# Designing a minibinder against a Chloroflexota GatB/YqeY domain

The target is a GatB/YqeY domain-containing protein from unclassified Chloroflexota.

Target sequence: MRSHPRAASARRPSGASARREPIQVATLKERLEADLRTAMKAQDATRRDTLRLILAGVHNVEVEKQSSSLADADVVGVLQKQAKMRREAMETMSSRPEIVAREKSELVVIESYLPTQLSRDAIADRARAAIAAVGAKSPADQGKVMQRLMPEMRGQADGKVVASVVGELLAKGGA

Starting binder: ERMDDFEAGFVVERLRRMFSELAADGDKEALRKLKAWLVRYAKKIPPEHKRAYRELYRAIERAIR

This is the structural model for those sequences.
């Protein structure tokens, strides 16, 4: 009789005590699996199909690493790769608004599991606060602003985009 | 860098869906864009999926004609 890796977590997780005050935090993979079940019951084809592809990618990394348990960072890597795939499809099919919209709807699902990505305007708001906090007056102060700002932006914005916003604000006179 | 077999299978299936939609609409301009994308991406397809990838490419060419 062959053993099948699908048996992992087949029994109830140890979350029986989690209904009021969770003692443990669900892994990202566990969140994805629970959300797939929800999407299937809700007949949400977009979310279901997106989550199936994500979990297929997770399975592939588990096989490659010979591990049935991945760190959340590995799952984030899968999500980022799949988000990139949707962005490429949107660029390639930019003349087809309905295809772009479908790829975007899948991208929104994927990004909902990644650390929150700030809009350029939200980055600018945070940058203005950082500029004020360090007393920055000119582009020469950009390094000081970035040192203050980047720790809170990590995982939420591309450093290149943040640097661009800060530089733009300092060129305008620092706030 | 090259995709593994499992990832490549999903990528090929997504590209087939796009092809089917474009071909059904007779959208030759979009089909040409899809073809060019396939050519650029071909190096990333593992040997086990190259036949399916070539068959998709040929199907796109037929639909453009």
């Amino acid at each position: 009789m062959r053993s099948h890796p699908r048996a992992a977590s087949a029994r109830r997780p140890s979350g029986a005590s989690a209904r009021r005050e969770p003692i443990q935090v669900a892994t990202l993979k566990e969140r994805l699996e629970a959300d797939l079940r929800t999407a299937m019951k809700a007949q949400d084809a977009t979310r279901r199909d997106t989550l199936r592809l994500i979990l297929a990618g997770v399975h592939n990394v588990e096989v490659e690493k010979q591990s049935s348990s991945l760190a959340d960072a590995d799952v984030v890597g899968v999500l980022q790769k799949q988000a990139k795939m949707r962005r490429e499809a949107m660029e390639t099919m930019s003349s087809r608004p309905e295809i772009v919209a479908r790829e975007k709807s899948e991208l929104v699902v994927i990004e909902s599991y990644l650390p929150t990505q700030l809009s350029r305007d939200a980055i600018a708001d945070r940058a203005r606060a950082a500029i004020a906090a360090v007393g920055a007056k000119s582009p020469a102060d950009q390094g000081k602003v970035m040192q203050r700002l980047m720790p809170e932006m990590r995982g939420q914005a591309d450093g290149k985009v943040v640097a661009s916003v800060v530089g733009e604000l300092l060129a305008k006179g620092g706030a | 860098e090259r995709m593994d077999d499992f990832e490549a299978g999903f990528v090929v299936e997504r590209l087939r869906r796009m092809f089917s939609e474009l071909a059904a609409d007779g959208d030759k301009e979009a089909l040409r864009k899809l073809k060019a994308w396939l050519v650029r991406y071909a190096k990333k397809i593992p040997p086990e999926h190259k036949r399916a990838y070539r068959e998709l490419y040929r199907a796109i060419e037929r639909a453009i004609r």

All structures and binding outcomes here are computed predictions, not laboratory measurements.

## The binder's opening loop and two helices

Trial 1 makes the substitutions D4->L/L34->E/W37->Q, and the predicted interaction is far weaker than that of the starting design, our current lead. In the binder's opening loop, leucine cannot keep D4's hydrogen bond to the target's N60. On helix 2, L34 and W37 rest against the target's M93 and T92, which their polar replacements only graze. Losing this nonpolar cover plausibly adds to the cost.

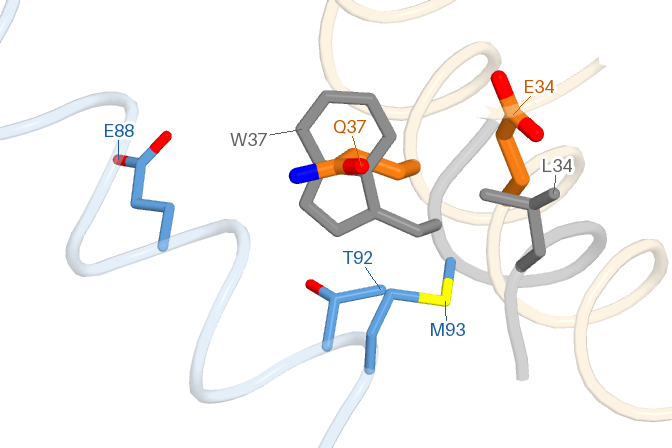
Binder W37->Q and L34->E beside target E88, T92 and M93, with old side chains gray, new ones orange and target residues blue. Dashes in these pictures mark polar contacts in a single prediction; the text goes by what most predictions agree on, which may be fewer bonds.

In trial 2, incorporating D4->H/V11->I/R17->D is predicted to leave affinity about the same. H4 hydrogen-bonds to the target's E64 instead of N60, and on helix 1, I11 meets the target's M85 just as valine does. D17 gives up both packing and a like-charge encounter with the target's R102, effects that may cancel.

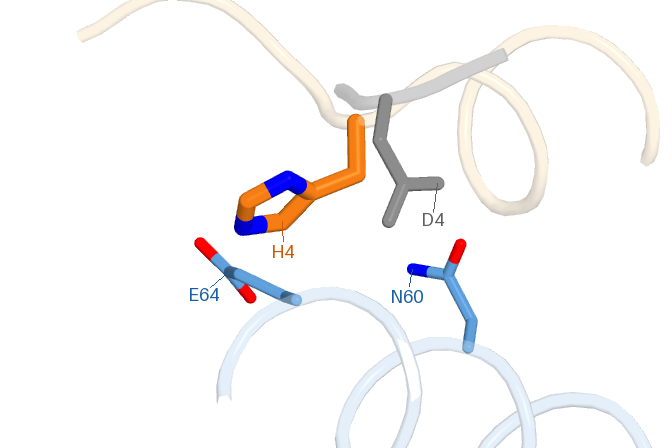
Binder D4->H with target N60 and E64.

For F6->L/E21->Y/D25->Q, all on helix 1, trial 3 predicts reduced affinity. F6 spans the target's A56, H59 and N60, whereas leucine reaches only A56. The binder's salt bridges from E21 to target R102 and from D25 to target R96 both disappear. Y21 finds the target's E98 and I99, apparently too little compensation.

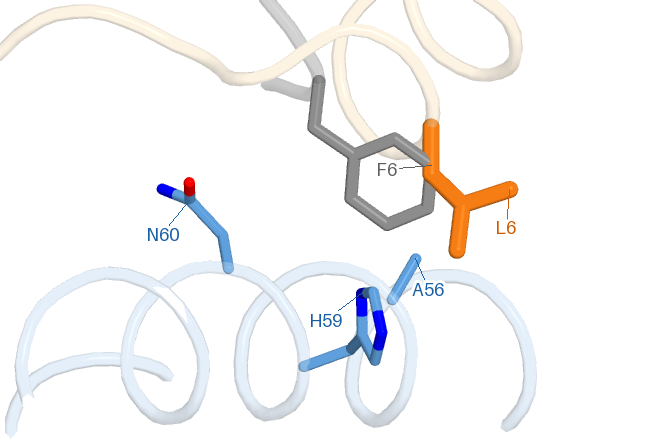
Binder F6->L with target A56, H59 and N60.

## Along helix 1 and across to helix 2

Introduced into the current lead in trial 4, M18->Y/L22->W/A30->L produces a large predicted loss in binding. M18 originally lies against the target's A89 and E103, and L22 against its M93, R96 and I99, with helix 2's A30 nearby. Enlarging all three may crowd this region, but the variant has no reliable placement on the target from which to check.

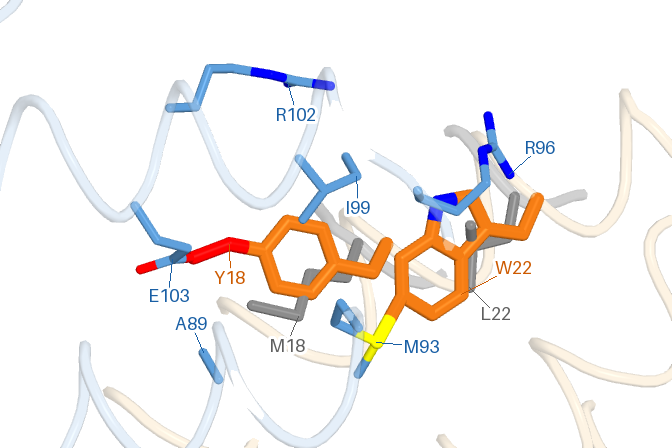
Binder M18->Y and L22->W with target A89, M93, R96, I99, R102 and E103.

With F6->Y/E7->Y/E21->D introduced in trial 5, predicted affinity holds roughly steady. Y6 retains only the target's A56, while Y7 trades a salt bridge with the target's K81 for packing along K81 and Q82. D21 still pairs with the target's R102, suggesting that a shorter acid can do that job.

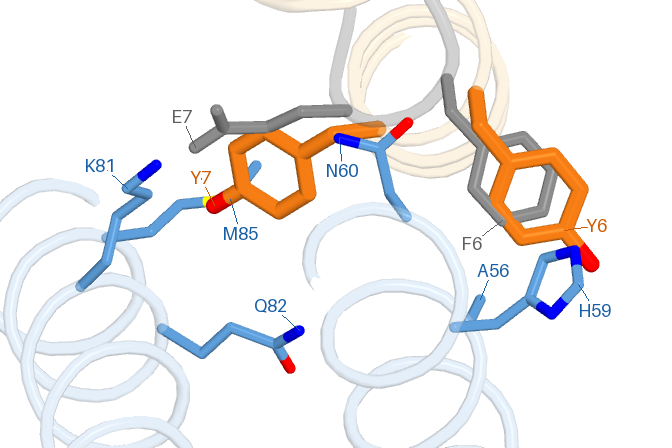
Binder F6->Y and E7->Y with target A56, H59, N60, K81, Q82 and M85.

I read trial 6, R17->E/M18->V/W37->H, as a loss for predicted binding. E17 might be expected to attract the target's R102, yet it makes no lasting contact. V18 touches the target's M93 instead of A89 and E103, and H37 adds a hydrogen bond to its T92. The smaller side chains at 18 and 37 may simply fill the interface less well.

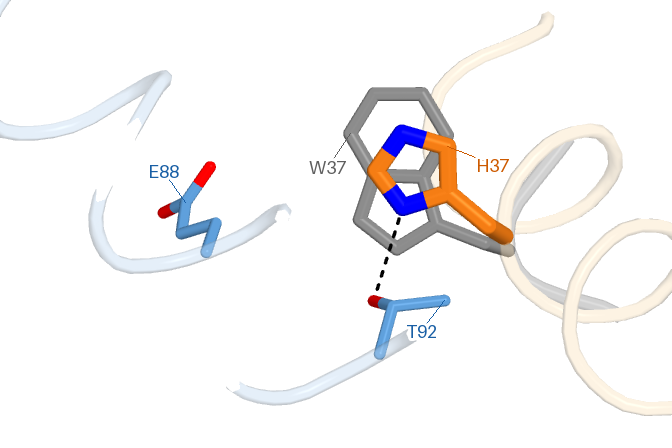
Binder W37->H with target E88 and T92.

The F10->L/R14->A/L22->A variant of trial 7 loses predicted strength against the current lead. L10 leaves the target's L53 and A56 for Q82, and A22 gives up most of the leucine's packing. A14 touches the target's M85 but cannot form arginine's salt bridges to E103 and E106. Their loss is a likely cost, even though the binder's R17 picks up E103.

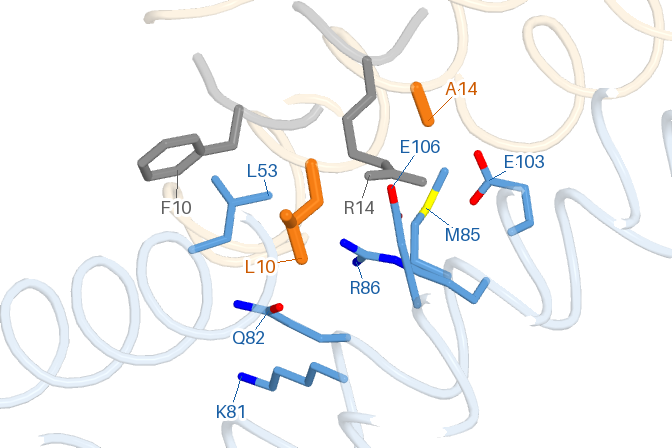
Binder R14->A and F10->L with target L53, K81, Q82, M85, R86, E103 and E106.

Incorporating E21->L/L22->V/L34->Q in trial 8 is expected to reduce affinity. L21 has no charge to offer the target's R102, V22 keeps the target's R96 but not M93 or I99, and Q34 only brushes T92 and M93. A charge pair and the neighboring nonpolar contacts go together, so either could be responsible.

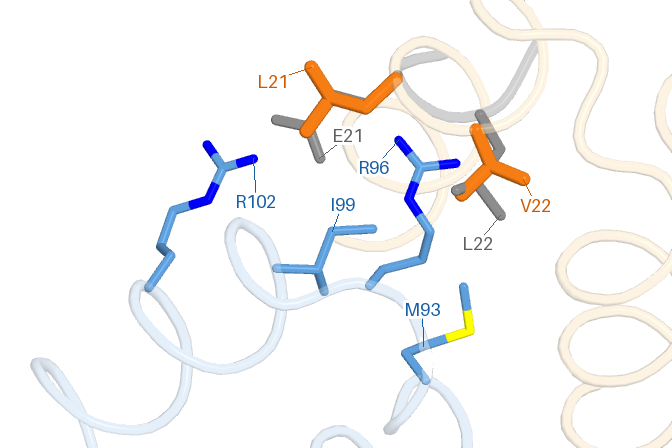
Binder L22->V and E21->L with target M93, R96, I99 and R102.

## The center of the interface and the N-terminal end

For D4->N/R14->K/W37->F, trial 9 predicts improved affinity, and this variant becomes the current lead. N4 stays against the target's N60 and now hydrogen-bonds to the backbone of A56. K14 preserves the salt bridges to the target's E103 and E106, shifting its packing from the positively charged R86 to E103.

Where tryptophan rests only on the target's T92, F37 lies against M85, E88, A89 and T92, and the binder's Y41 and R40 also gain contacts with this helix. The smaller ring may let helix 2 settle more closely, although the trial cannot separate the three substitutions.

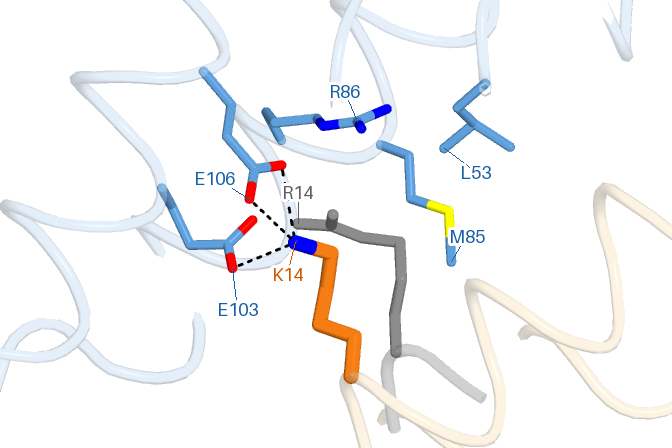
Binder R14->K with target L53, M85, R86, E103 and E106.

Introduced into this lead in trial 10, E7->A/F10->L/L34->M lowers predicted binding. A7 touches the target's A56 instead of L53, L10 meets R52 and L53, and M34 regains a hold on M93. Meanwhile the binder's V11 loses the target's M85, and K14 and M18 stop packing against E103. Shrinking positions 7 and 10 may unsettle the rest of helix 1.

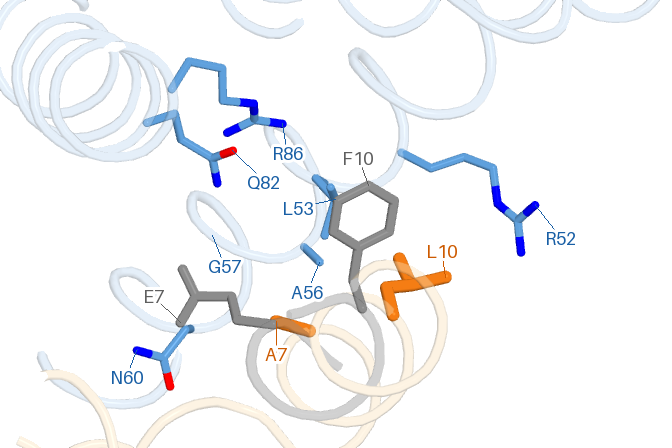
Binder E7->A and F10->L with target R52, L53, A56, G57, N60, Q82 and R86.

With F10->M/M18->L/A30->V introduced in trial 11, predicted affinity falls sharply. M10 adds the target's A56 to its contact with L53, and V30 now meets M93 and R96. However, L18 only skims the target's I99 and E103, where methionine sits in the current lead. Branched leucine may fit this site less well than a long, flexible chain.

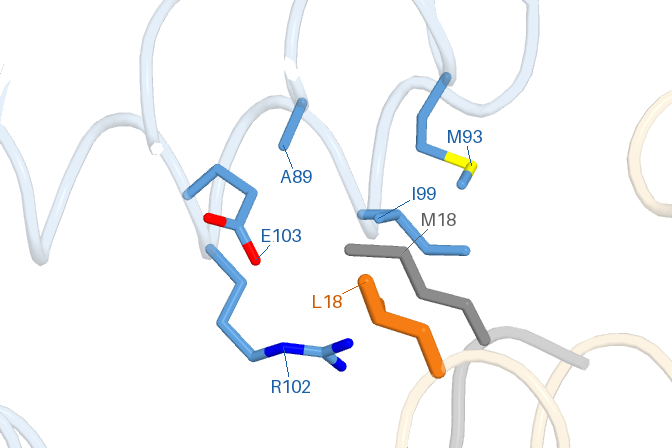
Binder M18->L with target A89, M93, I99, R102 and E103.

I read trial 12, F6->H/E7->I/M18->Q, as a large loss for predicted binding. H6 and I7 lose hold of the target's A56 and L53, and the binder's N4 loses its hydrogen bond to A56, so this end of the binder appears to loosen. Q18 hydrogen-bonds to the target's E103 but gives up methionine's packing.

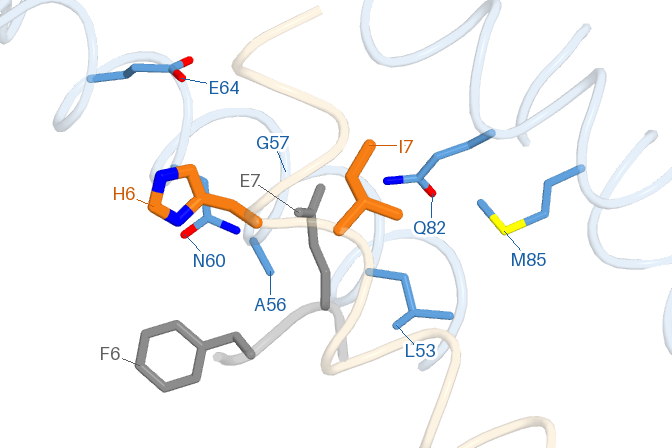
Binder E7->I and F6->H with target L53, A56, G57, N60, E64, Q82 and M85.

## Helix 2 and the target's M85 to T92 surface

In trial 13, the K14->T/F37->Y/Y41->F variant makes a far weaker predicted interaction than the current lead. T14, short and neutral, loses the salt bridges to the target's E103 and E106. Y37 keeps the target's E88 and T92 but loses the nonpolar M85 and A89. F41 lacks the hydroxyl that bonds to E88, and it also slips off M85. Each loss could contribute.

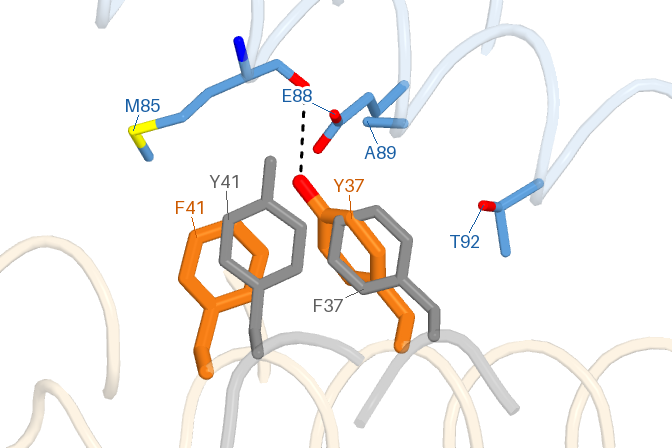
Binder F37->Y and Y41->F with target M85, E88, A89 and T92.

Incorporating E21->D/K33->R/F37->E in trial 14 is predicted to cut affinity sharply. D21 keeps the salt bridge to the target's R102, as in trial 5, and R33 moves onto T92. E37 hydrogen-bonds to the target's T92 but abandons M85, E88 and A89. It is the likeliest cause, since it replaces a well-seated ring with an acid near another acid.

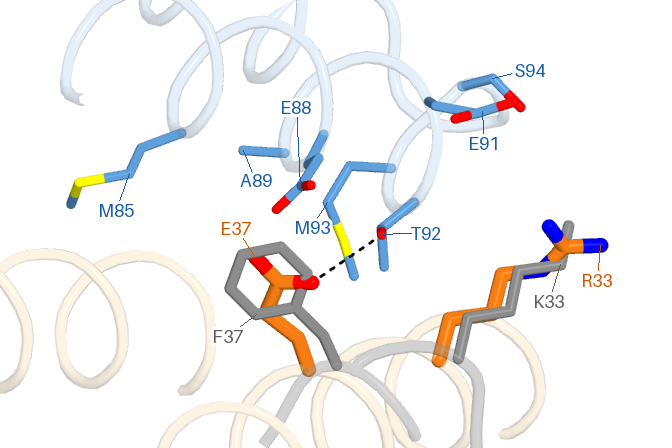
Binder F37->E and K33->R with target M85, E88, A89, E91, T92, M93 and S94.

For E21->W/D25->W/F37->W, trial 15 predicts much lower affinity. W37 touches the same target residues as phenylalanine, so its contacts do not explain the drop. W21 and W25 lie across the target's R96, E98, I99 and R102 but forfeit their salt bridges to the arginines. Bulk seems a poor replacement for charge here.

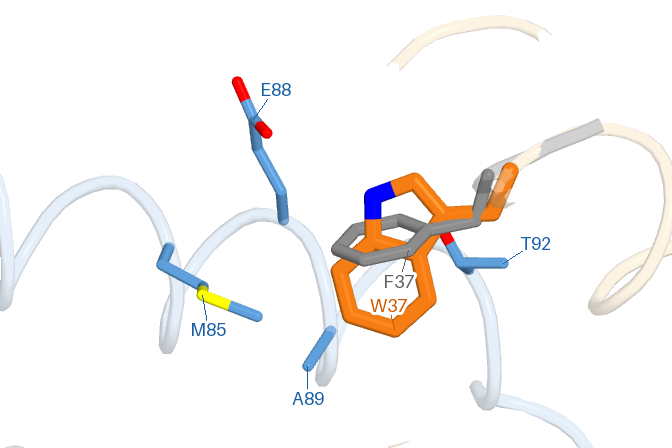
Binder F37->W with target M85, E88, A89 and T92.

Introduced in trial 16, F10->L/D27->R/F37->L produces a large predicted loss in binding. L10 again adds the target's R52 to L53. In the loop between the binder's helices, R27 turns a salt bridge with the target's R96 into a meeting of like charges. L37 reaches only the target's A89, and the binder's Y41 loses E88, suggesting that a nonpolar side chain at 37 also needs breadth.

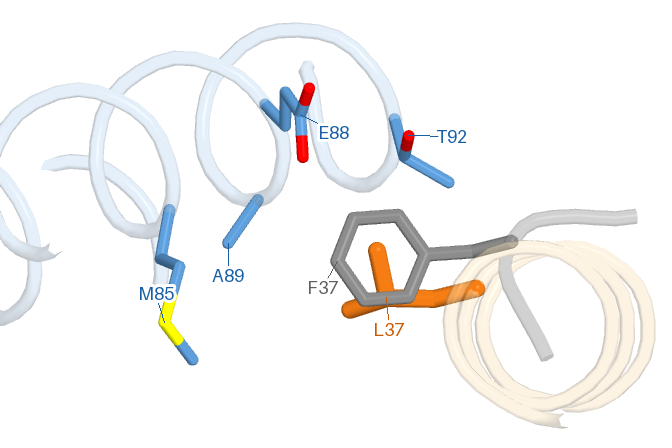
Binder F37->L with target M85, E88, A89 and T92.

## The target's L53 to N60 patch and the binder's helix 2

With F6->H/A30->P/F37->Y introduced in trial 17, predicted affinity drops steeply. H6 moves from the target's A56 to N60 and E64, hydrogen-bonding to the N60 backbone. P30 touches the target's R96, but the binder's D27 loses its salt bridge there, perhaps because proline distorts helix 2. Y37 exchanges the ring's broad packing for a hydrogen bond to the target's E88.

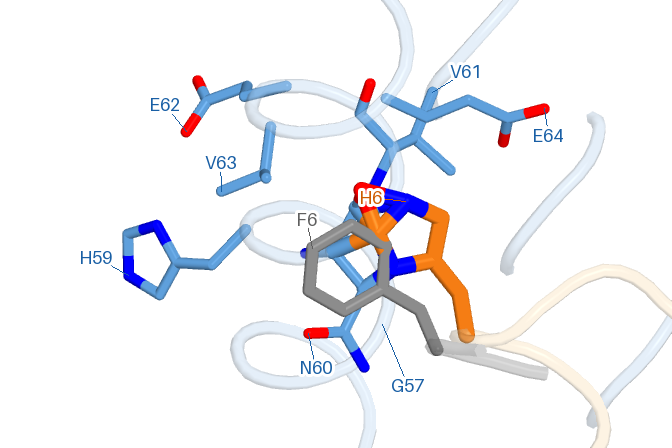
Binder F6->H, with the old binder laid onto the new pose, beside target G57, H59, N60, V61, E62, V63 and E64.

I read trial 18, E7->S/A30->Q/L34->K, as a major loss for predicted binding. In the current lead, E7 lies against the target's L53, while A30 and L34 lightly touch M93. Polar side chains at 30 and 34 may sit poorly beside that methionine, but the variant's position is too uncertain for contacts to explain the result.

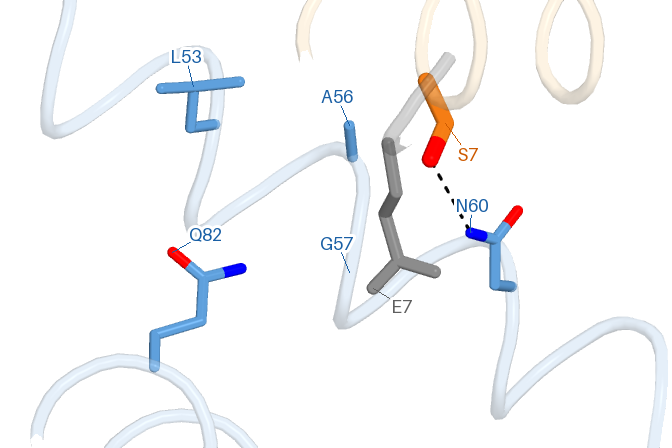
Binder E7->S with target L53, A56, G57, N60 and Q82.

In trial 19, the E7->M/L22->A/K43->A variant gains predicted strength and becomes the current lead. Where glutamate packs only against the target's L53, M7 extends over L53, A56, G57 and N60, a largely nonpolar patch suited to a flexible, hydrophobic chain. A22 loosens its contact with the target's R96, which the binder's A30 and the backbone of E21 now engage. Position 43, on helix 2, has no lasting target contact before or after. M7 is the most plausible source of the gain, though it is never tested alone.

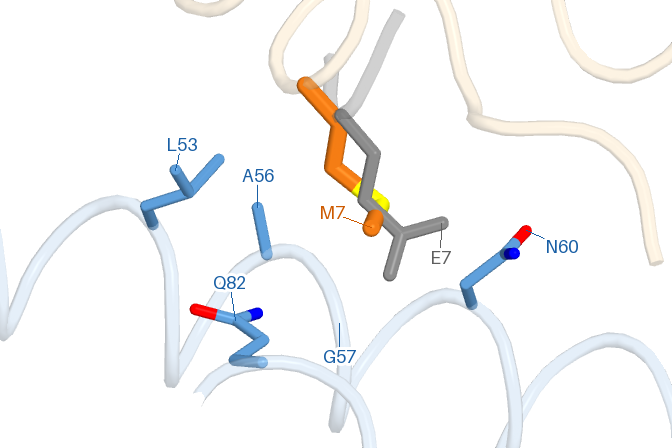
Binder E7->M with target L53, A56, G57, N60 and Q82.

## The whole interface

The best design overall comes from trial 19 and carries D4->N/E7->M/R14->K/L22->A/W37->F/K43->A. It has a confidently modelled interface and is predicted to bind far better than the starting design.

Final binder: ERMNDFMAGFVVEKLRRMFSEAAADGDKEALRKLKAFLVRYAAKIPPEHKRAYRELYRAIERAIR

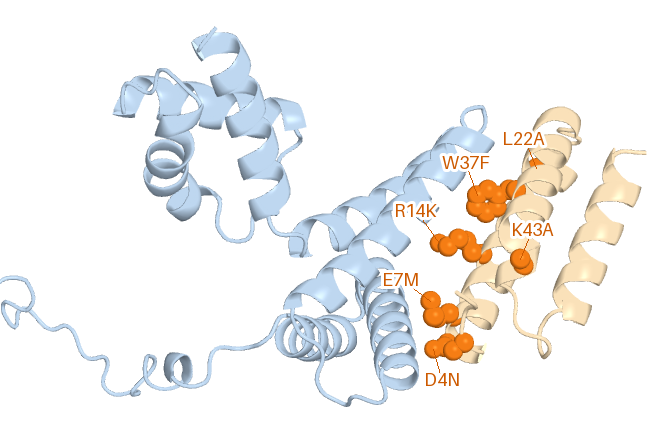
The final complex, with the target pale blue, the binder pale orange and side chains that differ from the start as orange spheres.

Because substitutions always come in groups, preferences at single positions are inferences. The predictions favor hydrophobic cover for the target's D49 to N60 stretch, supplied by the binder's F6, M7 and F10, with N4 bonding to the backbone of A56. On the target's M85 to T92 surface they favor phenylalanine at binder position 37, supported by V11 against M85 and by Y41, whose hydroxyl reaches E88. Methionine at 18 suits the target's I99 and E103, and leucine at 34 suits its M93.

Around this packing, the predictions favor complementary charges: lysine at binder position 14 for the target's E103 and E106, an acid at 21 for R102, and acids at 25 and 27 for R96. They disfavor removing these charges, replacing F10 or M18, putting a polar or smaller side chain at 37, and enlarging 18, 22 and 30 together. On this target, a new hydrogen bond seldom appears to repay the loss of a well-seated nonpolar side chain.